Sequence changes in an antibody Fv designed against an HMA domain-containing protein

The target was an HMA domain-containing protein, modelled with this sequence: MTKKLTFKTNIKCNGCIATVTPFFQKNESIKKWSVDLESPDRVLTVELEGGKASEVENLIKEAGYVSEPIG

The starting antibody Fv, numbered sequentially along each of its heavy and light chains, was: VH: QVQLVQSGAEVKKPGSSVKVSCKASGYTFKYSSISWVRQAPGQGLEYLGIISPSPDSTNYNEKFKGRVTITADKSTSTAYMELSSLRSEDTAVYYCARGYLVTDDDDESSNVWGQGTMVTVSS VL: DVVMTQSPLSLPVTLGQPASISCRSSQSLVDSNGNTFLYWFQQRPGQSPRRLIYEGSNRDSGVPDRFSGSGSGTDFTLKISRVEAEDVGVYYCMQFLDADRTFGQGTKLEIK

The predicted pose of the binder on its target:
Amino acid sequence: MTKKLTFKTNIKCNGCIATVTPFFQKNESIKKWSVDLESPDRVLTVELEGGKASEVENLIKEAGYVSEPIG
Amino acid sequence: QVQLVQSGAEVKKPGSSVKVSCKASGYTFKYSSISWVRQAPGQGLEYLGIISPSPDSTNYNEKFKGRVTITADKSTSTAYMELSSLRSEDTAVYYCARGYLVTDDDDESSNVWGQGTMVTVSS
Amino acid sequence: DVVMTQSPLSLPVTLGQPASISCRSSQSLVDSNGNTFLYWFQQRPGQSPRRLIYEGSNRDSGVPDRFSGSGSGTDFTLKISRVEAEDVGVYYCMQFLDADRTFGQGTKLEIK
């Protein structure tokens, strides 16, 4: 069963997304993702199957960005 | 089909308030921001502010801080922009636009704007 | 506040000829990682604006390749290689370096 999680991030441009993309692609639990580049919080939305929010946060940190789960 | 449909034209007196609606369809409303931009007759574009419906956060142009309130109703997929203490220079067409969204599989970035709402402020 | 200045403000062009619109910002729109926060919009007569170019030089989906963006730092250019009748309208540059956004004054492109 997939679930949708959202995160506040500092991912603010297409170049930033290109940096993050390989980290997401390596994780098989991430089925879909999107970033709203205009959102005040640069909201990342992730569809997970079998993973945790903390795994997404770790991937974003490894890519050099910051995230925080939101509701 | 992604659409943003705005409420109809308004005529207001100075000192009053106006609330313009922007109803979204064709996508998941709460995951994309809605921004507001205005254009006075014969003039250029001016940014007012933006809302992310989840987590219901906003950012406003400093010029309008204190006069503009942007809200979202997730149950009706509708964003609102309210401008108070209206002056004649607030006469403009007000636009809503969907935030730029980048996805992993498809480029779902969208160039989607509402049709505009004329607000006329006159005594 | 980042001030955006466009030139020219009025641009009559002969069909089939090139057009060039300049945009200058009061501060650099390139961050320390080399990312550019400059955007171009088109507004055809009687229509809502539409984004043409994002992040300095990237065309949005559905934008003809006769449109190109270039520049860096504080000086940016939108070029139309061969102007068509459908290109009539007003063109705006916009900065999005910080949370706020600032548009240039607009350049009105007309067929002469």

Nothing was measured experimentally, and all structures and binding effects are computational predictions.

The first variant carried heavy S33L in CDR-H1, where the serine hydrogen-bonded to target D36 and lay against target S39. After this change, the binder was predicted to hold the target far more loosely than the parent sequence did, and the change was dropped. No reliable bound arrangement emerged, possibly because leucine was too bulky for the site and lacked a hydroxyl to offer the aspartate.

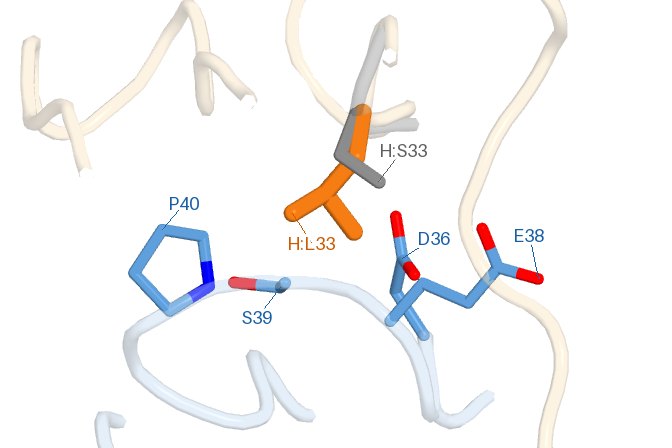
Heavy S33L is laid onto the parent's pose, with the old side chain gray, the new one orange, and target D36, E38, S39 and P40 blue. In every panel, a dashed line is a polar contact in that particular model; the text goes by what most predictions agree on, which may be fewer bonds.

Heavy Y100N changed a CDR-H3 tyrosine that hydrogen-bonded to target N14, touched target N14, L37 and E38, and paired with the L37 backbone. Swapping in asparagine was expected to leave a weaker binder, so tyrosine stayed. Asparagine kept the contacts with target L37 and E38 but lost N14, suggesting that the small amide filled this site less well than a ring.

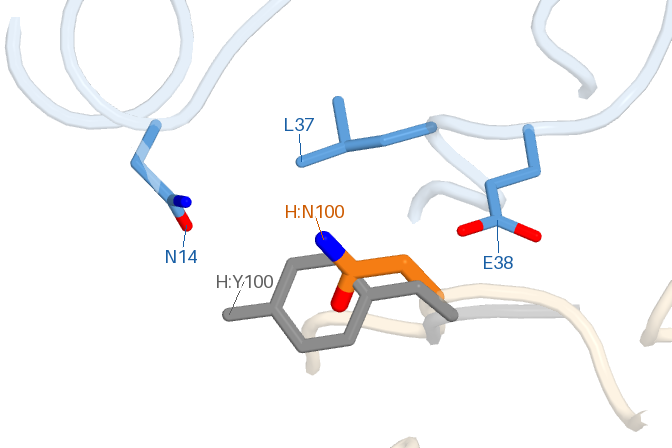
Heavy Y100N is shown with target N14, L37 and E38.

Further along CDR-H3, heavy D104S replaced an aspartate that rested against target K32 and W33 and hydrogen-bonded to the W33 backbone. Relative to the parent sequence, this made a better predicted binder, which became the new parent. Serine preserved the interactions with target W33, while heavy D105 gained a salt bridge to target K32 and heavy L101 reached target V35. Removing one of several adjacent negative charges may have helped the neighbouring aspartate pair with the lysine.

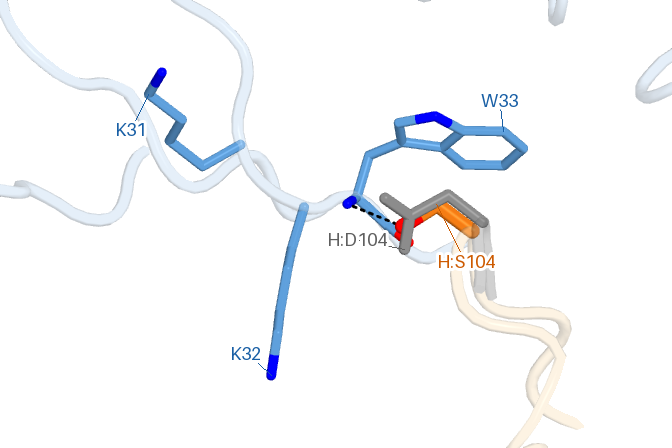
Heavy D104S is shown with target K31, K32 and W33.

The next variant combined heavy L101R + heavy S104D + heavy E108Y + light D98G. Heavy L101 lay along target S34, V35 and D36, and heavy S104 bonded to target W33. Heavy E108 had no lasting contact, and light D98 in CDR-L3 only grazed target R42. According to the structural model, the combination greatly decreased binding, and it was discarded. The arginine added hydrogen bonds to target S34 and T45 while the other sites changed little, so the contacts did not explain so large a loss. Undoing the earlier serine change probably contributed.

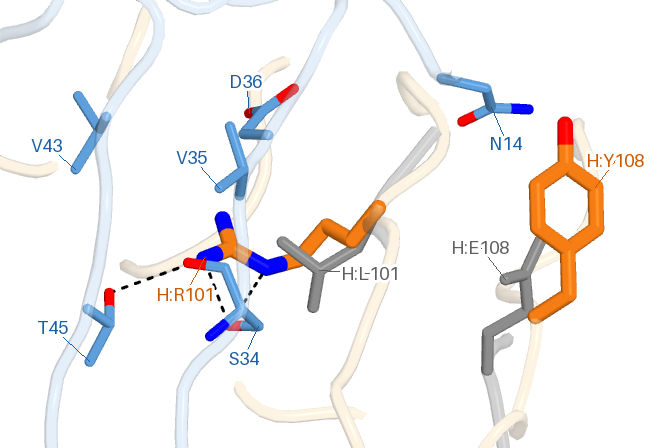
Heavy L101R + heavy E108Y are shown with target N14, S34, V35, D36, V43 and T45.

In heavy S33R + heavy S52D + heavy G99D + heavy S104D, the replaced serines had hydrogen-bonded to target D36, S39 and W33, respectively, and the CDR-H3 glycine had brushed target D36 and E38. Carrying these changes, the binder formed a far weaker predicted interaction than the parent sequence, which was retained. The complex could not be modelled with confidence. Crowding by arginine and new negative charges beside an acidic target loop were both plausible causes.

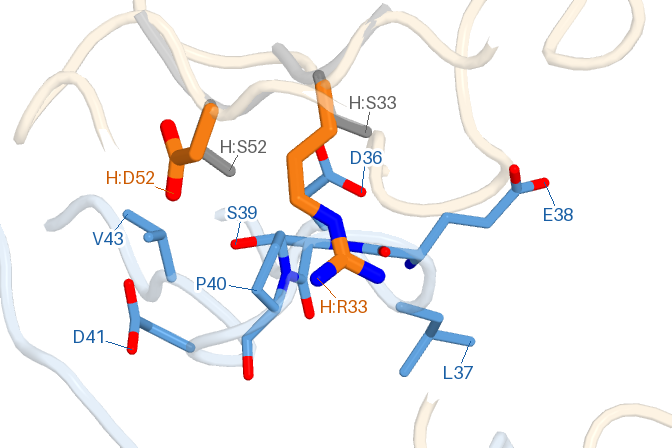
Heavy S33R + heavy S52D are laid onto the parent's pose beside target D36, L37, E38, S39, P40, D41 and V43.

Heavy S104I put a branched hydrophobic residue in place of the serine bonded to the backbone of target W33. After this change, the modelled binder held the target more loosely, and serine was kept. Isoleucine touched target T21 and W33, but the hydrogen bonds disappeared, as did the salt bridge from heavy D105 to target K32. The added nonpolar contact apparently could not make up for those polar interactions.

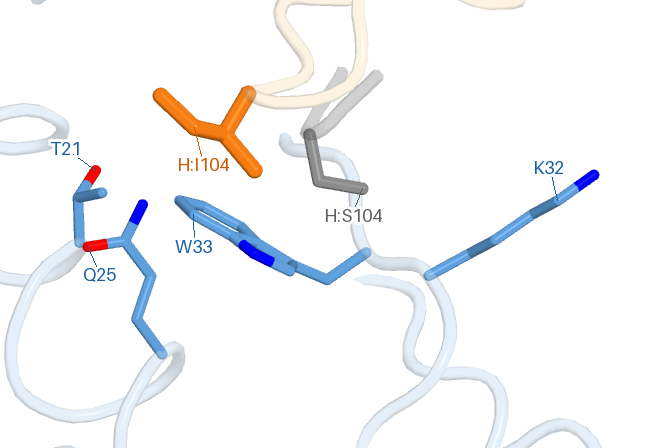
Heavy S104I is shown with target T21, Q25, K32 and W33.

In CDR-H2, heavy S54A removed the hydroxyl from a serine that scarcely reached target V43. Swapping in alanine was predicted to leave about as good a binder, and the parent sequence stood. Alanine made no persistent contact, consistent with a position that contributed little.

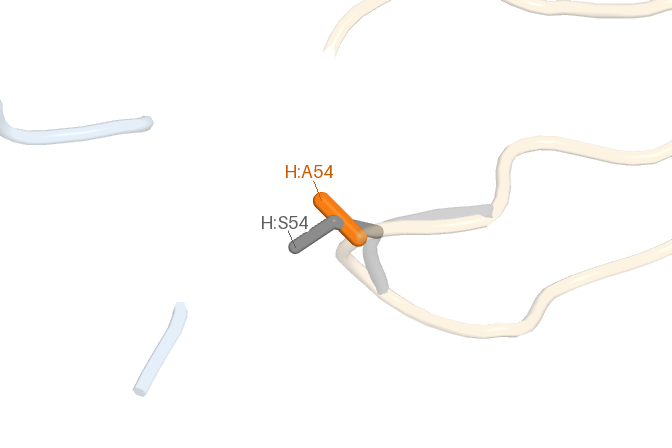
Heavy S54A is shown with no target residue close enough to be drawn.

Heavy Y100H returned to the CDR-H3 tyrosine, which in the current parent lay against target L37 and E38 and bonded to both through its backbone. Relative to the parent sequence, histidine made a better computed binder and was carried forward. It kept the backbone bonds and the packing against target E38, and light R101 gained a hydrogen bond to the E38 backbone, although some light-chain contacts with target K12, C13 and N14 were lost. Taken with the asparagine result, this suggested that a compact aromatic ring suited the site, though the mixed contact changes did not settle why.

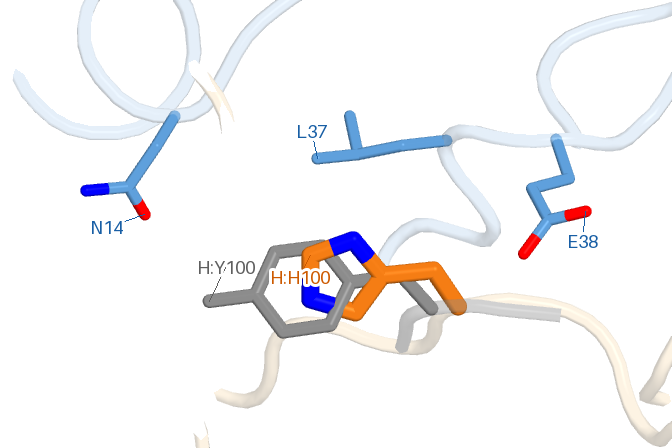
Heavy Y100H is shown with target N14, L37 and E38.

Heavy P55V altered a CDR-H2 proline that sat against target K8, D41 and I70. According to the structural model, binding was essentially unaffected, and proline remained. Valine still touched target D41 and I70, so another small nonpolar side chain seemed able to cover much the same surface.

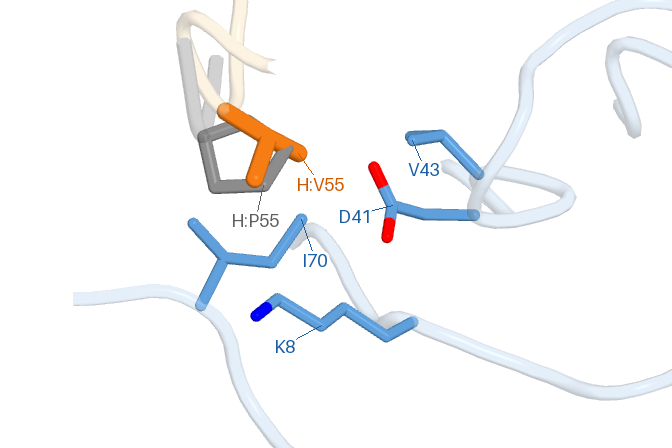
Heavy P55V is shown with target K8, D41, V43 and I70.

Another variant joined heavy Y31D + heavy H100M + heavy S104A + light D98Q. Heavy Y31 in CDR-H1 covered target K4, T6 and T45, heavy H100 engaged target L37 and E38, and heavy S104 held target W33. Light D98 now formed a salt bridge with target K12. Carrying these changes, the binder was predicted to interact far more weakly, and none was adopted. The new aspartate traded packing for a salt bridge to target K4, and methionine packed against target L37 instead of E38. Alanine lost the hydroxyl's bond to target W33, and glutamine lost the bridge to target K12. These losses may have added up, but their shares could not be separated.

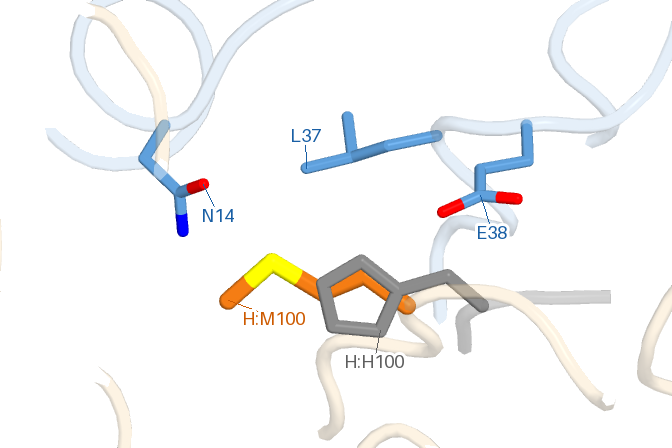
Heavy H100M is shown with target N14, L37 and E38.

Heavy S33H + heavy T58Y + heavy G99K + light Y39V came next. Heavy S33 bonded to target D36, heavy T58 skimmed target P40, and heavy G99 lay just within reach of target D36 and E38. Light Y39 had no stable target contact. After these changes, the binder was expected to hold on far more loosely, so the parent sequence was kept. No dependable complex was obtained. Larger side chains near target D36 may have obstructed binding, although no single change could be blamed.

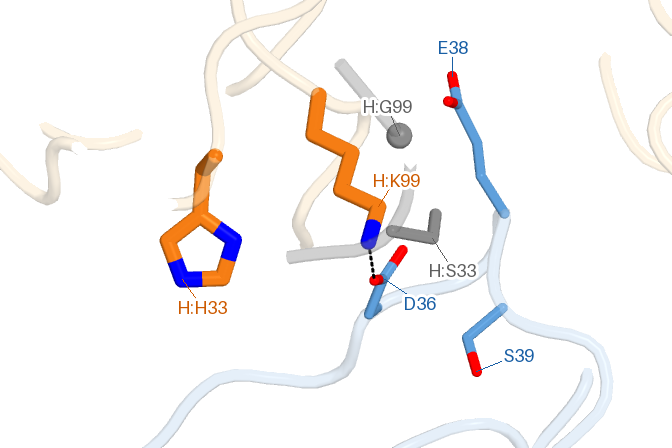
Heavy G99K + heavy S33H are shown with target D36, E38 and S39.

Light N35S shortened a CDR-L1 residue that touched target C13. Swapping in serine left a roughly equal binder in the prediction, and the parent sequence was unchanged. Serine touched the same cysteine, suggesting that either small polar side chain sufficed.

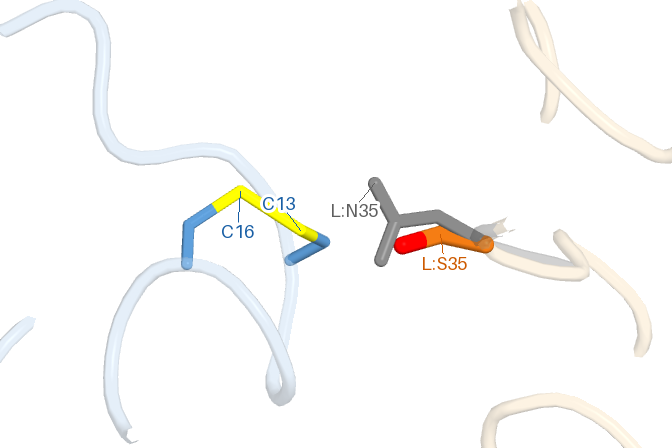
Light N35S is shown with target C13 and C16.

Heavy S52K + heavy S54K + heavy S57R + light D98N made the binder more positive. In CDR-H2, heavy S52 and S57 had hydrogen-bonded to target S39 and D41, respectively, and heavy S54 had grazed target V43 and I70. Light D98 had paired with target K12. Relative to the parent sequence, the variant was a far poorer predicted binder and was set aside. Heavy K52 and R57 formed salt bridges to target D36 and D41, but heavy K54 found no partner and light N98 lost the bridge to target K12. Charge pairing perhaps failed to repay the cost of fitting long side chains where serines had been.

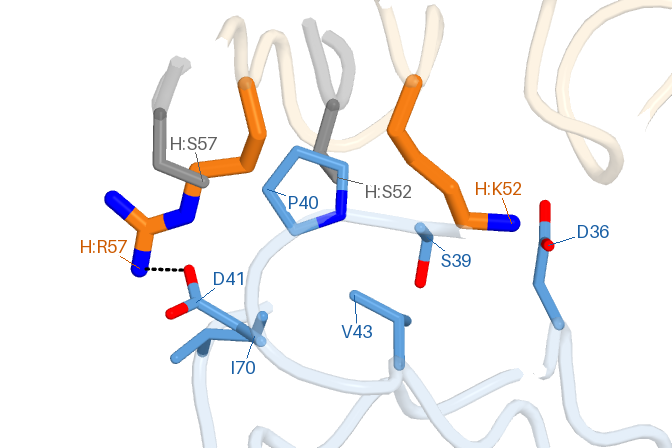
Heavy S52K + heavy S57R are shown with target D36, S39, P40, D41, V43 and I70.

The following variant carried heavy Y31D + heavy P55K + heavy T103G + light N35S. The tyrosine had covered target K4, T6 and T45, and the proline target K8, D41 and I70, while the threonine had touched target S34 and the asparagine target C13. According to the structural model, the combination increased binding, and all four changes entered the parent sequence. Heavy D31 formed a salt bridge with target K4, which also gained a hydrogen bond with heavy T28. Heavy K55 paired with target E68, though it lay near the like charge of target K8. Heavy G103 made only faint contact, and light S35 stayed against target C13. The new polar contacts or a more flexible CDR-H3 may have helped, but this variant could not distinguish them.

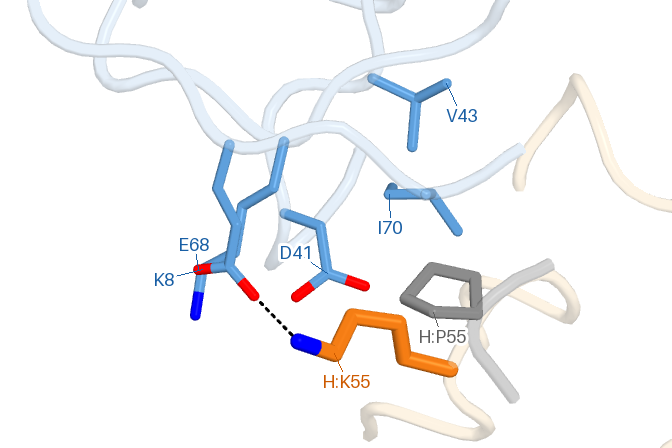
Heavy P55K is shown with target K8, D41, V43, E68 and I70.

Heavy K55P then reversed one of those changes, removing the lysine that bridged to target E68 and touched target D41 and I70. Carrying proline again, the binder formed a computed interaction that roughly matched that of the parent sequence, so lysine stayed. Proline rested against target K8, D41 and I70. The bridge to target E68 was therefore unlikely to explain the preceding gain.

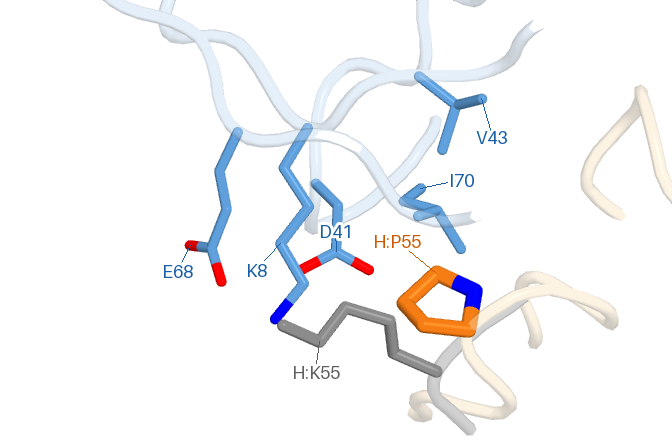
Heavy K55P is shown with target K8, D41, V43, E68 and I70.

Heavy S33P + heavy G99S + heavy V102I + light E55Q altered three loops. Heavy S33 contacted target D36 and S39, and heavy G99 lightly touched target D36 and E38. Heavy V102 nestled against target I17 and L37 and paired with the backbone of target V35, while light E55 in CDR-L2 contacted target C13 and N14. After these changes, the predicted hold on the target was far looser, and the variant was dropped. Its placement was too uncertain to assign contacts. Proline lacks both a hydroxyl and a backbone NH, making lost bonding to target D36 one possible cause.

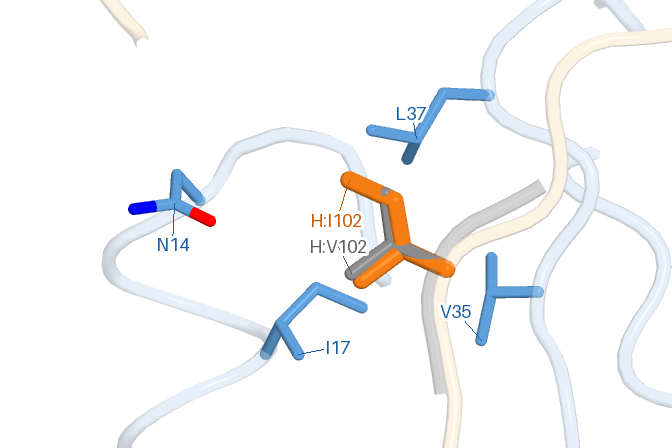
Heavy V102I is shown with target N14, I17, V35 and L37.

Heavy S33Y changed only the serine that bonded to target D36 and touched target S39. Swapping in tyrosine was predicted to leave a much weaker binder, and serine was retained. Tyrosine kept the backbone bond to target D36 and lay against target S39 and P40, but the side-chain bond was gone. Heavy S52 also lost its bond to target S39, and heavy K55 its bridge to target E68. As with leucine, the site appeared too tight for a large residue.

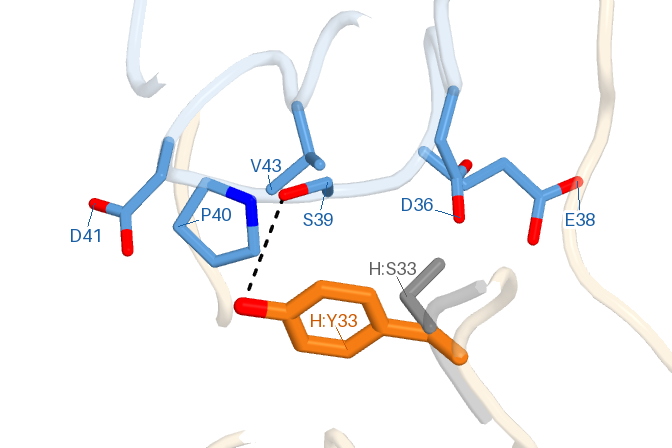
Heavy S33Y is shown with target D36, E38, S39, P40, D41 and V43.

Light G56L added a side chain to a CDR-L2 glycine that had no sustained contact with the target. Relative to the parent sequence, this made a better predicted binder, and the change was kept. Leucine made no sustained contact either, but light N58 gained a hydrogen bond to target N14, the heavy H100 backbone bonded to target D36, and light R101 packed against target E38. The benefit was probably indirect, perhaps arising from a stiffer or slightly shifted loop.

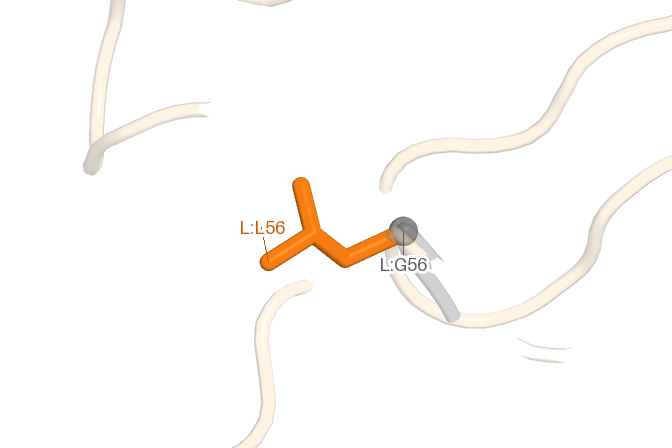
Light G56L is shown with no target residue near enough to be drawn.

This variant was the best overall, with a confidently modelled interface and far better predicted binding than the starting design. It carried heavy Y31D + heavy P55K + heavy Y100H + heavy T103G + heavy D104S + light N35S + light G56L.

Its sequence was: VH: QVQLVQSGAEVKKPGSSVKVSCKASGYTFKDSSISWVRQAPGQGLEYLGIISPSKDSTNYNEKFKGRVTITADKSTSTAYMELSSLRSEDTAVYYCARGHLVGSDDDESSNVWGQGTMVTVSS VL: DVVMTQSPLSLPVTLGQPASISCRSSQSLVDSNGSTFLYWFQQRPGQSPRRLIYELSNRDSGVPDRFSGSGSGTDFTLKISRVEAEDVGVYYCMQFLDADRTFGQGTKLEIK

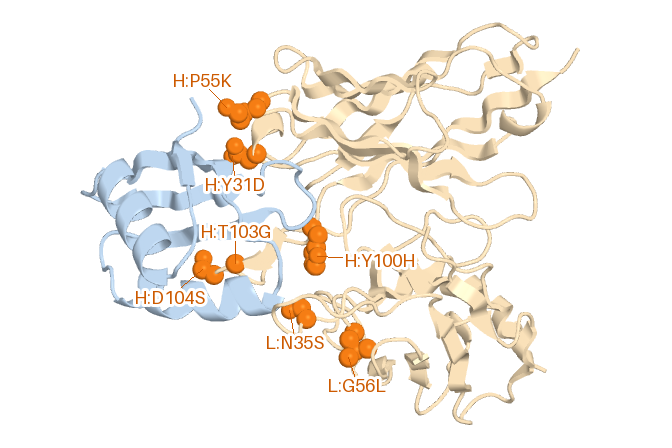
The whole final complex is shown with the target pale blue, the binder pale orange, and the side chains that differ from the start as orange spheres.

Overall, the predictions favored a binder that fitted closely around target D36 to D41, with small hydroxyl-bearing residues at heavy 33, 52 and 57 and glycine at heavy 99. The evidence was strongest for heavy S33, since the others were changed only in combinations. CDR-H3 ran along target W33, V35 and L37 through backbone hydrogen bonds. It fared best with a compact ring, histidine, at heavy 100 and a small polar serine at heavy 104, and it retained the nonpolar heavy L101 and V102. Around this core, heavy D31, heavy D105 and light D31 paired with target K4, K32 and K12, respectively, and light R51 and R101 paired with target E38, although these charges were not tested individually.

The predictions also preferred leucine to glycine at light 56, outside the direct contacts, and tolerated the single changes tried at heavy 54, heavy 55 and light 35. They disfavored bulk at heavy 33, asparagine at heavy 100, isoleucine or aspartate at heavy 104, and combinations that crowded long or charged side chains against the target's acidic loop, even when these formed new salt bridges.